# Designing a minibinder against a DUF3592 protein

The target is a DUF3592 domain-containing protein from Acidobacteriota, and the sequence used here may be just one domain of it.

Target sequence: MPFLARFRRSKEDPEIARRALLLRAGRLGEATVLGTDPDSEGNLMLSYSYTIGGVDYQSFQSLDAAQLQRQHDYLPGATVPLRYDPHRPANSVVV

The site centres on an exposed β-strand, flanked by neighbouring strands, a helix and loops. The binder is an 85-residue miniprotein.

Starting design: SARELFEALKEKKKGYRIKQFTYAIEDGRLHVDVYAEDEDGDLLYLEADVPIPASDVDEVDLSKYRIYFEVDEDGNAEVFIEPKQ

Computed backbone of the complex, before any changes:
């Protein structure tokens, strides 16, 4: 596929790129699942909390396709792997 | 609830779509981080730092407060929190 790679655009969906970078190079941590709920458009959203450096964070993000395959792991109170940016810990994703 | 705040923020300022909402409470302040997409599909990272009432420092009940944000003409965002009237 070298010929196709030469024509590939470098732009990607920025949210996919954000998550991919965190999963590849982010710092490993743990999060507590608060729950899952659909948003007003029917997208299933994940709420979770975590503590970095003594600061408590709470995040609300959509579940991606890989996370939906593991939806059974996201029960309220569950501890799950987290990847975060150590320079901006509010930027995170649950594995 | 964080979902109610997310939905309120999704009632957007002209063309912004919110992709992620994260908050933290530290030293009596609410720190809010928002990843928002503008109408051209570019991502903006928005952050704000607002004080919260001292009585709520240990545990904030977000349903007691109205939380909203405004974006000025330069694209700077601020998050406001105030008691419901």
């Amino acid at each position: 596929m070298p010929f196709l790679a030469r024509f590939r655009r470098s732009k990607e969906d920025p949210e996919i790129a954000r998550r991919a970078l965190l999963l590849r190079a982010g710092r490993l941590g743990e999060a507590t699942v608060l729950g899952t709920d659909p948003d007003s458009e029917g997208n299933l959203m994940l709420s979770y909390s975590y503590t970095i450096g003594g600061v408590d964070y709470q995040s609300f993000q959509s579940l991606d396709a890989a996370q939906l395959q593991r939806q059974h792991d996201y029960l309220p109170g569950a501890t799950v792997p987290l990847r975060y940016d150590p320079h901006r810990p509010a930027n995170s994703v649950v594995v | 609830s964080a979902r109610e705040l997310f939905e309120a923020l999704k009632e957007k300022k002209k063309g912004y779509r919110i992709k992620q909402f994260t908050y933290a409470i530290e030293d009596g302040r609410l720190h809010v981080d928002v990843y928002a997409e503008d109408e051209d599909g570019d991502l903006l990272y928005l952050e704000a730092d607002v004080p919260i009432p001292a009585s709520d420092v240990d545990e904030v009940d977000l349903s007691k407060y109205r939380i909203y944000f405004e974006v000025d003409e330069d694209g700077n965002a601020e998050v406001f929190i105030e008691p419901k009237q």

At the outset, the binder's first strand pairs with that target strand, with backbone hydrogen bonds from binder Phe21 and Tyr23 to target Phe60 and Gln58, respectively. The binder's first helix covers target Met45 and Phe60, while its second and third strands face target Pro14, Arg18, Arg88 and Ala90. All structures and binding effects described here are computed predictions, not measurements.

1. F21M+T22Q+Y45Q comes out behind the starting design in the prediction and is dropped. Originally, binder Phe21 pairs with target Phe60, binder Thr22 hydrogen-bonds to target Ser59 and the Ala90 backbone, and binder Tyr45 bonds to target Arg88. The mutant cannot be placed reliably on the target, so its contacts are unknown, and no single mutation can be blamed.

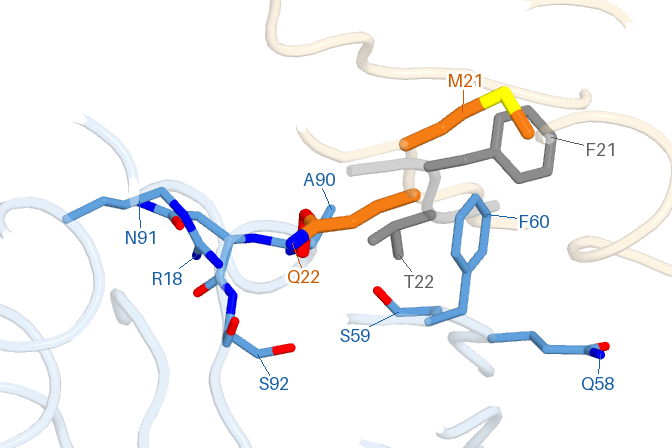
T22Q and F21M are shown near target Ser59, Phe60 and Ala90, with old side chains in gray, new ones in orange and target residues in blue. Dashes in these pictures mark polar contacts in a single prediction; the text follows the consensus of the predictions, so the two can differ.

2. T22Y alone also falls behind the starting design. Binder Thr22 nestles against target Tyr57, Ser59 and Ala90, whereas the tyrosine version has no dependable binding arrangement. A small hydroxyl-bearing side chain probably fits a space that cannot take a ring, and perhaps cannot take the earlier glutamine either.

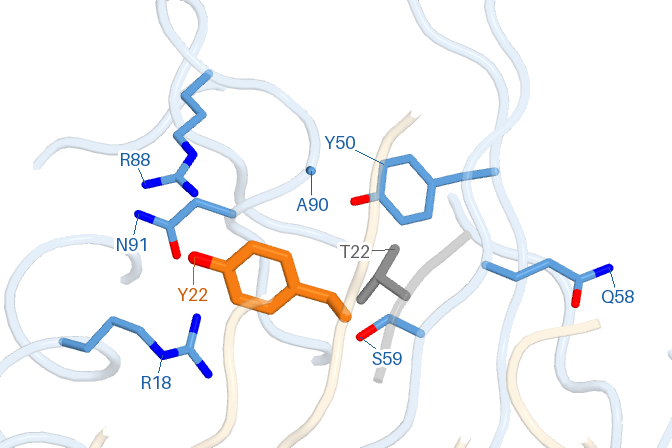
T22Y is shown with target Gln58, Ser59 and Ala90.

3. D33E comes out far ahead in the prediction and becomes the best design so far. On the binder's second strand, Glu33 keeps the aspartate's contact with target Ala90 and adds a salt bridge to target Arg88. The extra methylene plausibly brings the carboxylate within reach. Binder Gln20 also gains hydrogen bonds to target Tyr48 and Ser92.

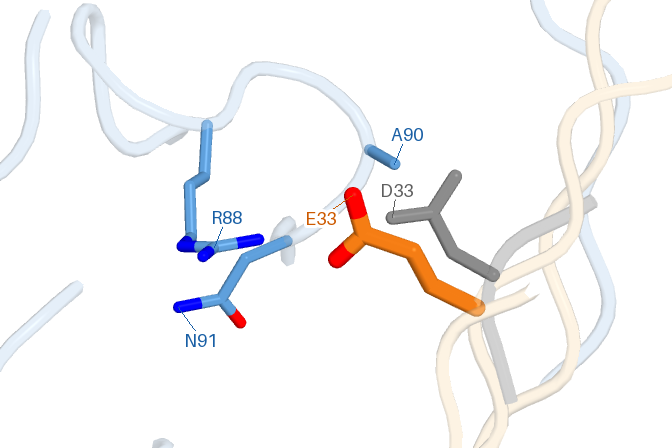
D33E appears beside target Arg88, Ala90 and Asn91.

4. K13F+Y23F+E47Y ends up behind the best design so far. Binder Phe23 retains the backbone pairing with target Gln58 but lacks the hydroxyl for the side-chain bond. Target Arg88 loses both its salt bridge to binder Glu47 and its hydrogen bond to binder Tyr45. These polar losses may explain the result, while binder position 13 has no lasting target contact in either form.

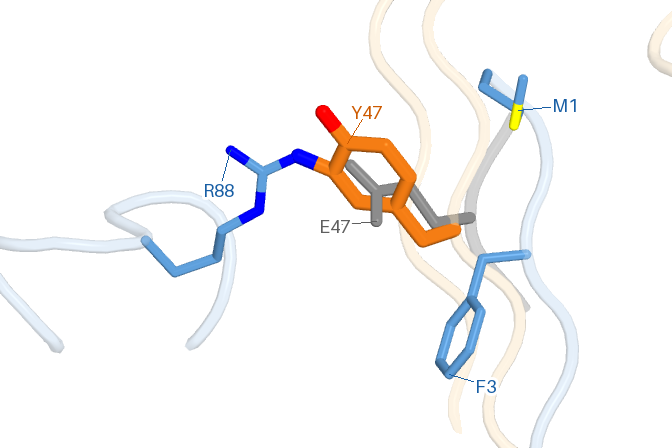
E47Y is drawn with target Met1, Phe3 and Arg88.

5. With Y35L+E37S+D40Q, the design comes out behind. Binder Leu35 still meets target Arg18 but loses the tyrosine's contact with Asn91. Binder Ser37 removes a negative charge near target Asp13, and binder Gln40 gives up a faint contact with target Arg9. Any electrostatic relief is apparently outweighed as the binder shifts and its Lys19 loses backbone pairing with target Ser62.

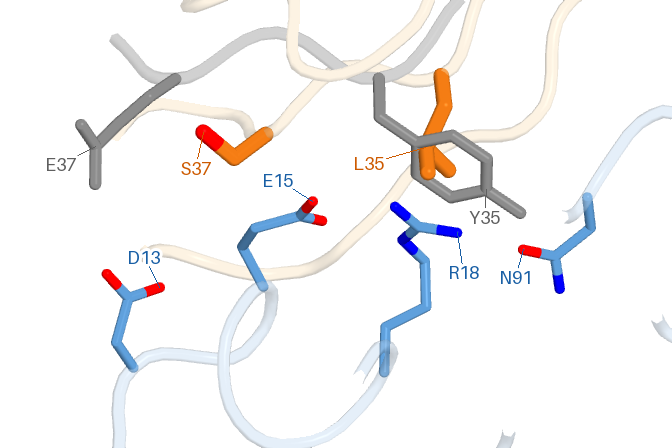
Y35L and E37S are shown near target Asp13, Arg18 and Asn91.

6. G41Q lands far behind in the prediction. On the binder's third strand, Gly41 grazes target Arg9 and Pro14, and glutamine only brushes Ser10, Glu12 and Pro14. The binder moves, losing hydrogen bonds to target Ser62 and Tyr48. Glycine may permit a backbone shape or close approach that glutamine cannot.

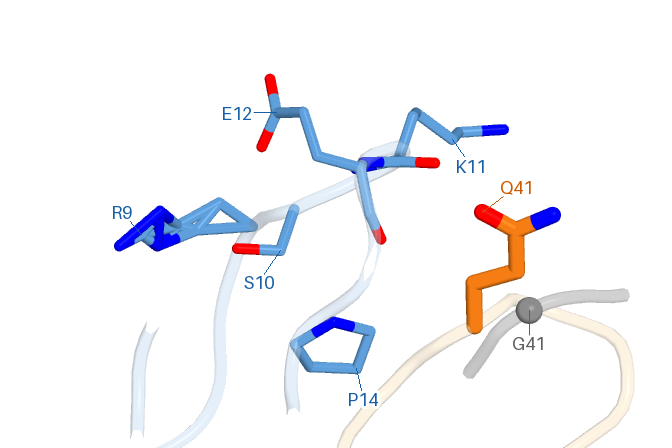
G41Q appears alongside target Arg9, Ser10, Glu12 and Pro14.

7. K13E+K19N+E26V comes out about level and is not kept. Like the lysine, binder Asn19 touches target Glu15 and pairs with the Ser62 backbone. Binder Val26 makes less contact with target Val55 than glutamate does, and binder position 13 still has no steady partner. Such modest changes fit the unchanged outcome.

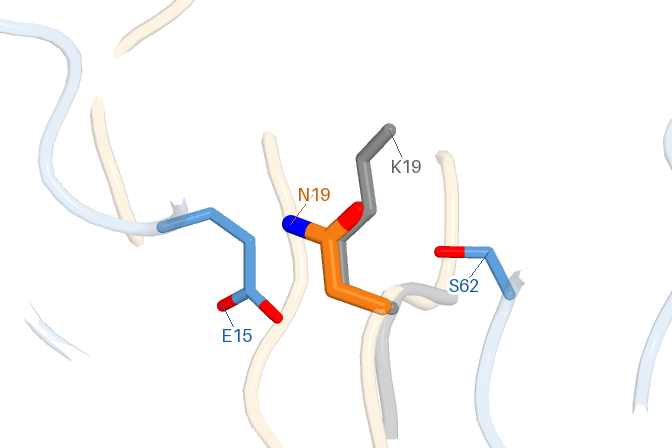
K19N is shown with target Glu15 and Ser62.

8. E26V+L62F+V79L moves ahead in the prediction, and all three mutations are carried forward. Binder Val26 again only skims target Val55, and binder positions 62 and 79 have no persistent target contact before or after. The binder shifts, bringing its Leu43 against target Arg18. Altered packing within the binder could contribute, but the contacts do not settle the cause.

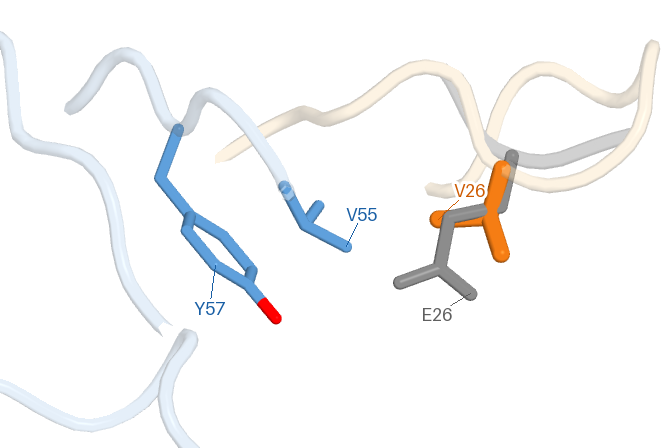
E26V is drawn beside target Val55 and Tyr57.

9. F6H+Q20S+D42F comes out behind this new best. Binder His6 keeps the phenylalanine's contacts with target Asp39 and Phe60. Shortening binder Gln20 to serine preserves its hydrogen bond to target Arg18 but trades those to Tyr48, Gln61, Ala90 and Ser92 for a bond to Glu15. Binder Phe42 settles against target Arg8 and Arg9 as the binder shifts. The individual effects cannot be separated.

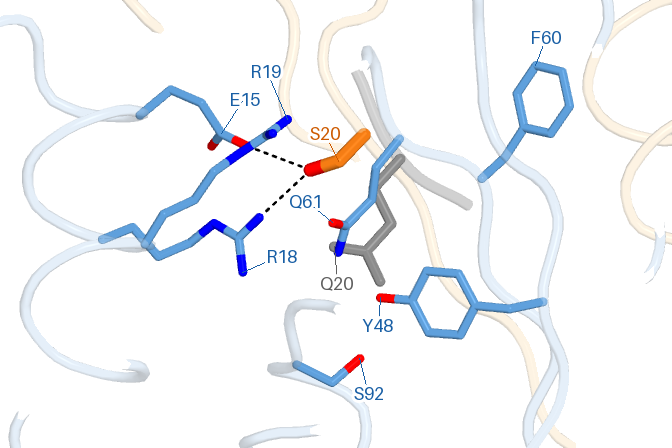
Q20S is shown among target Glu15, Arg18, Tyr48, Gln61 and Ser92.

10. L5G+K19N+H31T comes out ahead and becomes the best design so far. Binder positions 5 and 31 lack steady target contacts in either form, and binder Asn19 stays against target Glu15 but here loses the Ser62 pairing. In the binder's first helix, Ala2 gains contact with target Gln58 and Ser59, and Arg3 bonds to the target's Pro38 backbone. The helix may sit better, though no one mutation earns the credit.

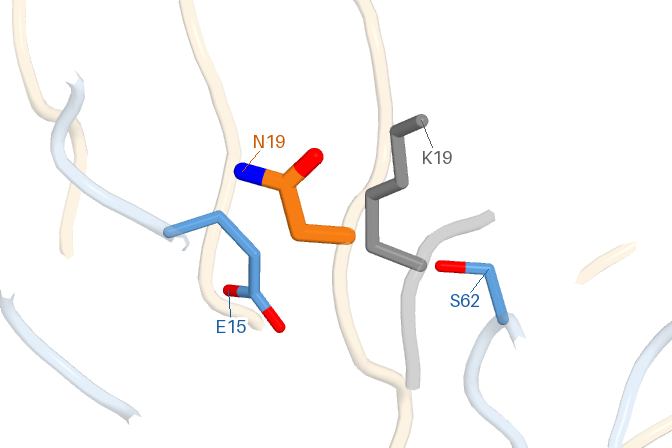
K19N appears next to target Glu15 and Ser62.

11. F6I falls behind in the prediction. From the first helix, binder Phe6 spans target Asp39, Met45 and Phe60, whereas isoleucine reaches only Phe60. Both side chains are hydrophobic, so the breadth of the ring is probably what suits this patch.

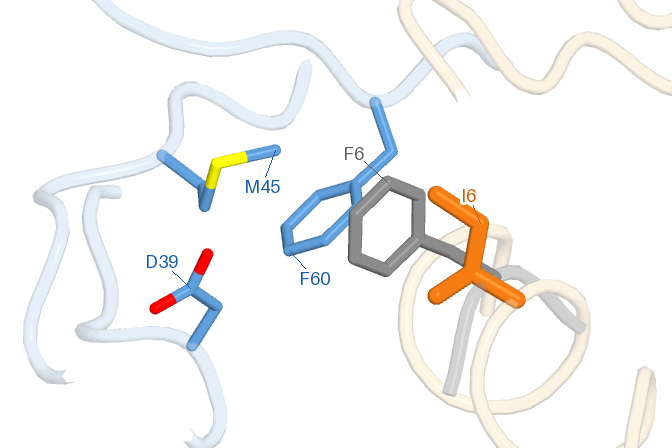
F6I is drawn with target Asp39, Met45 and Phe60.

12. E7H puts the design ahead and is carried forward. Binder Glu7 hydrogen-bonds to target Ser40 but holds its negative charge close to target Asp39. Histidine makes only light contact with target Pro38, Asp39 and Ser40. Removing the repulsion seems to be worth more than the lost hydrogen bonds. Elsewhere, binder Asp42 gains a salt bridge to target Lys11.

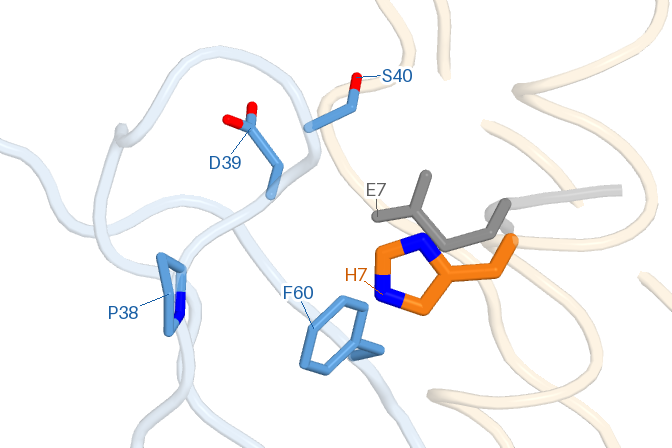
E7H is shown near target Pro38, Asp39 and Ser40.

13. Y35E comes out behind the best design so far. Binder Tyr35 lies against target Arg18 and Asn91. Glutamate forms a salt bridge with Arg18 but also approaches the target's acidic Glu15, and binder Gln20 loses bonds to target Tyr48 and Ser59. The new charge pair probably cannot repay the repulsion and lost ring contact.

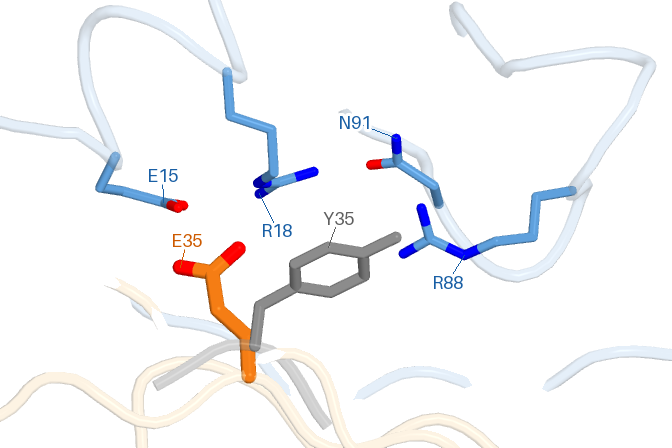
Y35E appears with target Glu15, Arg18 and Asn91.

14. R3I+Q20L+E33K finishes far behind in the prediction. Binder Ile3 stays on target Phe60 but exchanges Asp37 for Ser47. Binder Leu20 rests against target Arg18 without the glutamine's hydrogen bonds. Binder Lys33 still touches target Ala90, but its positive charge may be unwelcome near target Arg88. Any of these changes could contribute.

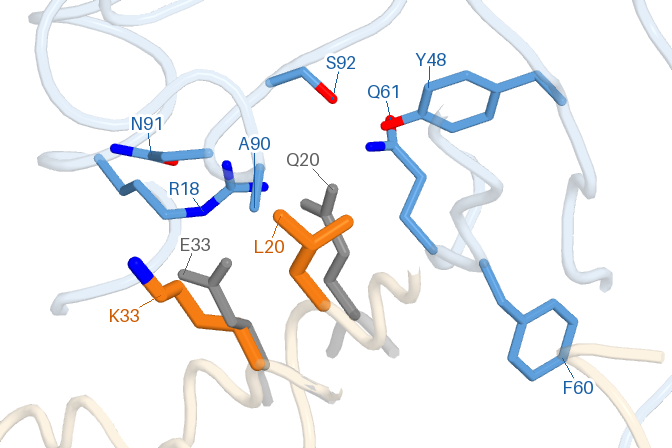
Q20L and E33K are shown with target Arg18, Tyr48, Gln61 and Ala90.

15. F6Y+N19F+Q20N comes out roughly even, leaving the best design so far in place. Binder Tyr6 keeps a ring on target Met45 and Phe60 but loses Asp39. Binder Phe19 lies against target Pro14 and Glu15 without the Ser62 pairing that Asn19 has by now regained. Binder Asn20 retains only contact with target Gln61. Either the glutamine's hydrogen bonds are dispensable or the other mutations compensate.

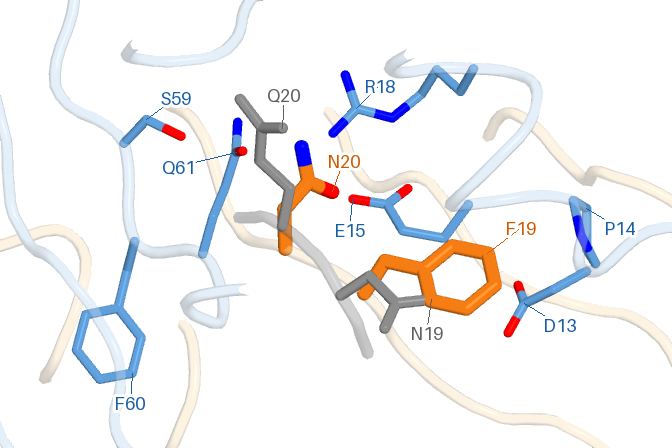
Q20N and N19F are drawn near target Pro14, Glu15, Arg18 and Gln61.

16. F21R drops the design far behind. Binder Arg21 preserves the backbone pairing with target Phe60 and even adds contacts there and at Ser59, but binder Ala2 loses hold of target Gln58 and Ser59. The local contacts do not explain so large a fall. Phe21 may help seat the binder's helix against its own sheet, a job ill suited to a charged residue.

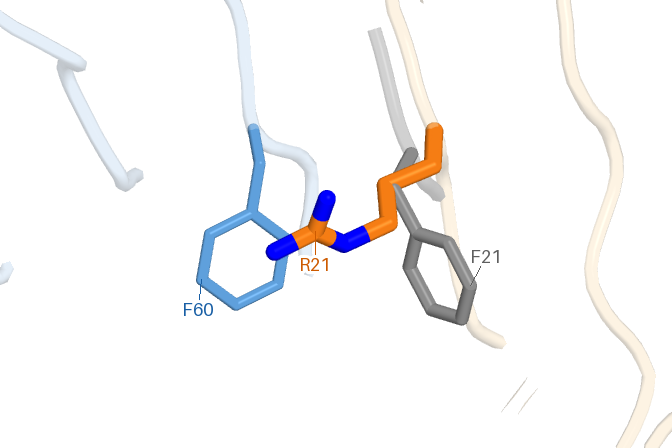
F21R is shown beside target Phe60.

17. N19F+V57A+A77P comes out behind in the prediction. Binder Phe19 keeps the contact with target Glu15 and the Ser62 pairing, while binder positions 57 and 77 have no steady target contact either way. Binder Gln20 loses bonds to target Tyr48 and the Ser92 backbone. Proline lacks a backbone NH and might disturb the binder's fifth strand, but its effect is not isolated.

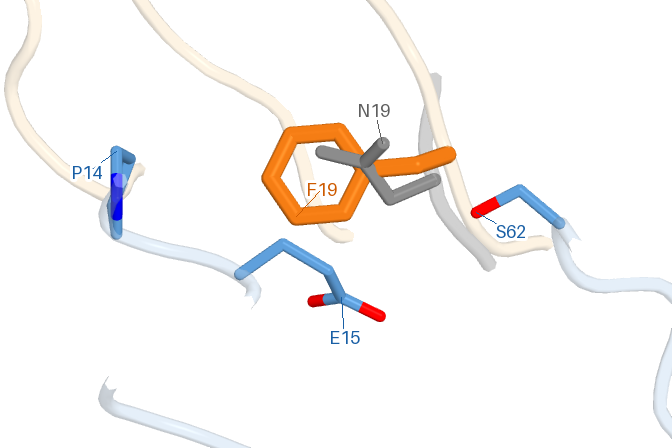
N19F appears with target Pro14, Glu15 and Ser62.

18. Q20V+D40L+L43F is about level with the best design so far and is not adopted. Binder Val20 touches target Gln61 without the glutamine's hydrogen bonds, and binder Leu40 loses a glancing contact with target Lys11. Binder Phe43 keeps target Pro14 but leaves Arg18. The contacts do not show why these losses are tolerated, although valine's preference for strands may help.

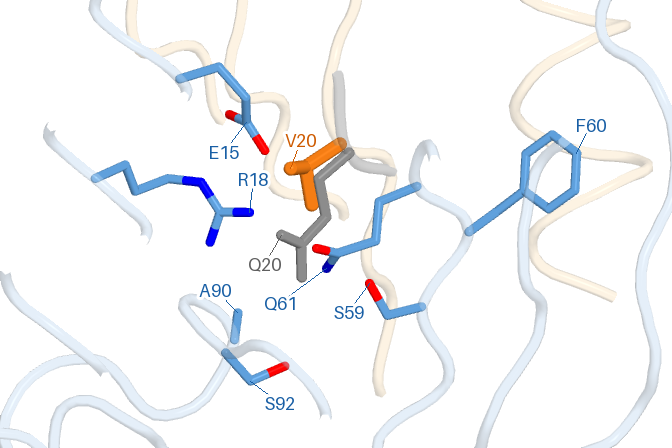
Q20V is drawn among target Arg18, Ser59, Gln61 and Ser92.

The best design overall is design 12, which carries L5G+E7H+K19N+E26V+H31T+D33E+L62F+V79L. It comes out far ahead of the start in the prediction, and its interface is modelled with confidence.

Final design: SAREGFHALKEKKKGYRINQFTYAIVDGRLTVEVYAEDEDGDLLYLEADVPIPASDVDEVDFSKYRIYFEVDEDGNAELFIEPKQ

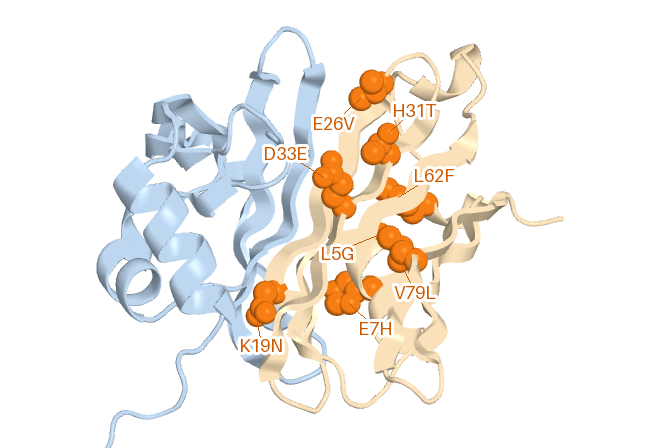
The whole final complex is shown with the target in pale blue, the binder in pale orange and side chains that differ from the start as orange spheres.

Against this target, the predictions favor a binder strand that pairs with target Gln58, Phe60 and Ser62 through binder positions 23, 21 and 19. Along that strand they favor phenylalanine at 21 and a small, hydrogen-bonding threonine at 22, with weaker evidence for the hydroxyl of Tyr23. Binder Gln20 is richly connected, yet designs with asparagine or valine there hold level alongside other mutations, so it does not appear essential.

Around the strand, the predictions favor a broad aromatic ring at binder position 6, over target Met45 and Phe60, and tyrosine at 35, against target Arg18 and Asn91. Glutamate at binder position 33, near target Arg88 and Ala90, gives the largest predicted gain from a single mutation, although its salt bridge is absent from the final model. Histidine is preferred to glutamate at binder position 7. The changes to avoid, as modelled, are bulk at binder position 22, arginine at 21, glutamine in place of Gly41, and acidic side chains close to target Asp39 or Glu15.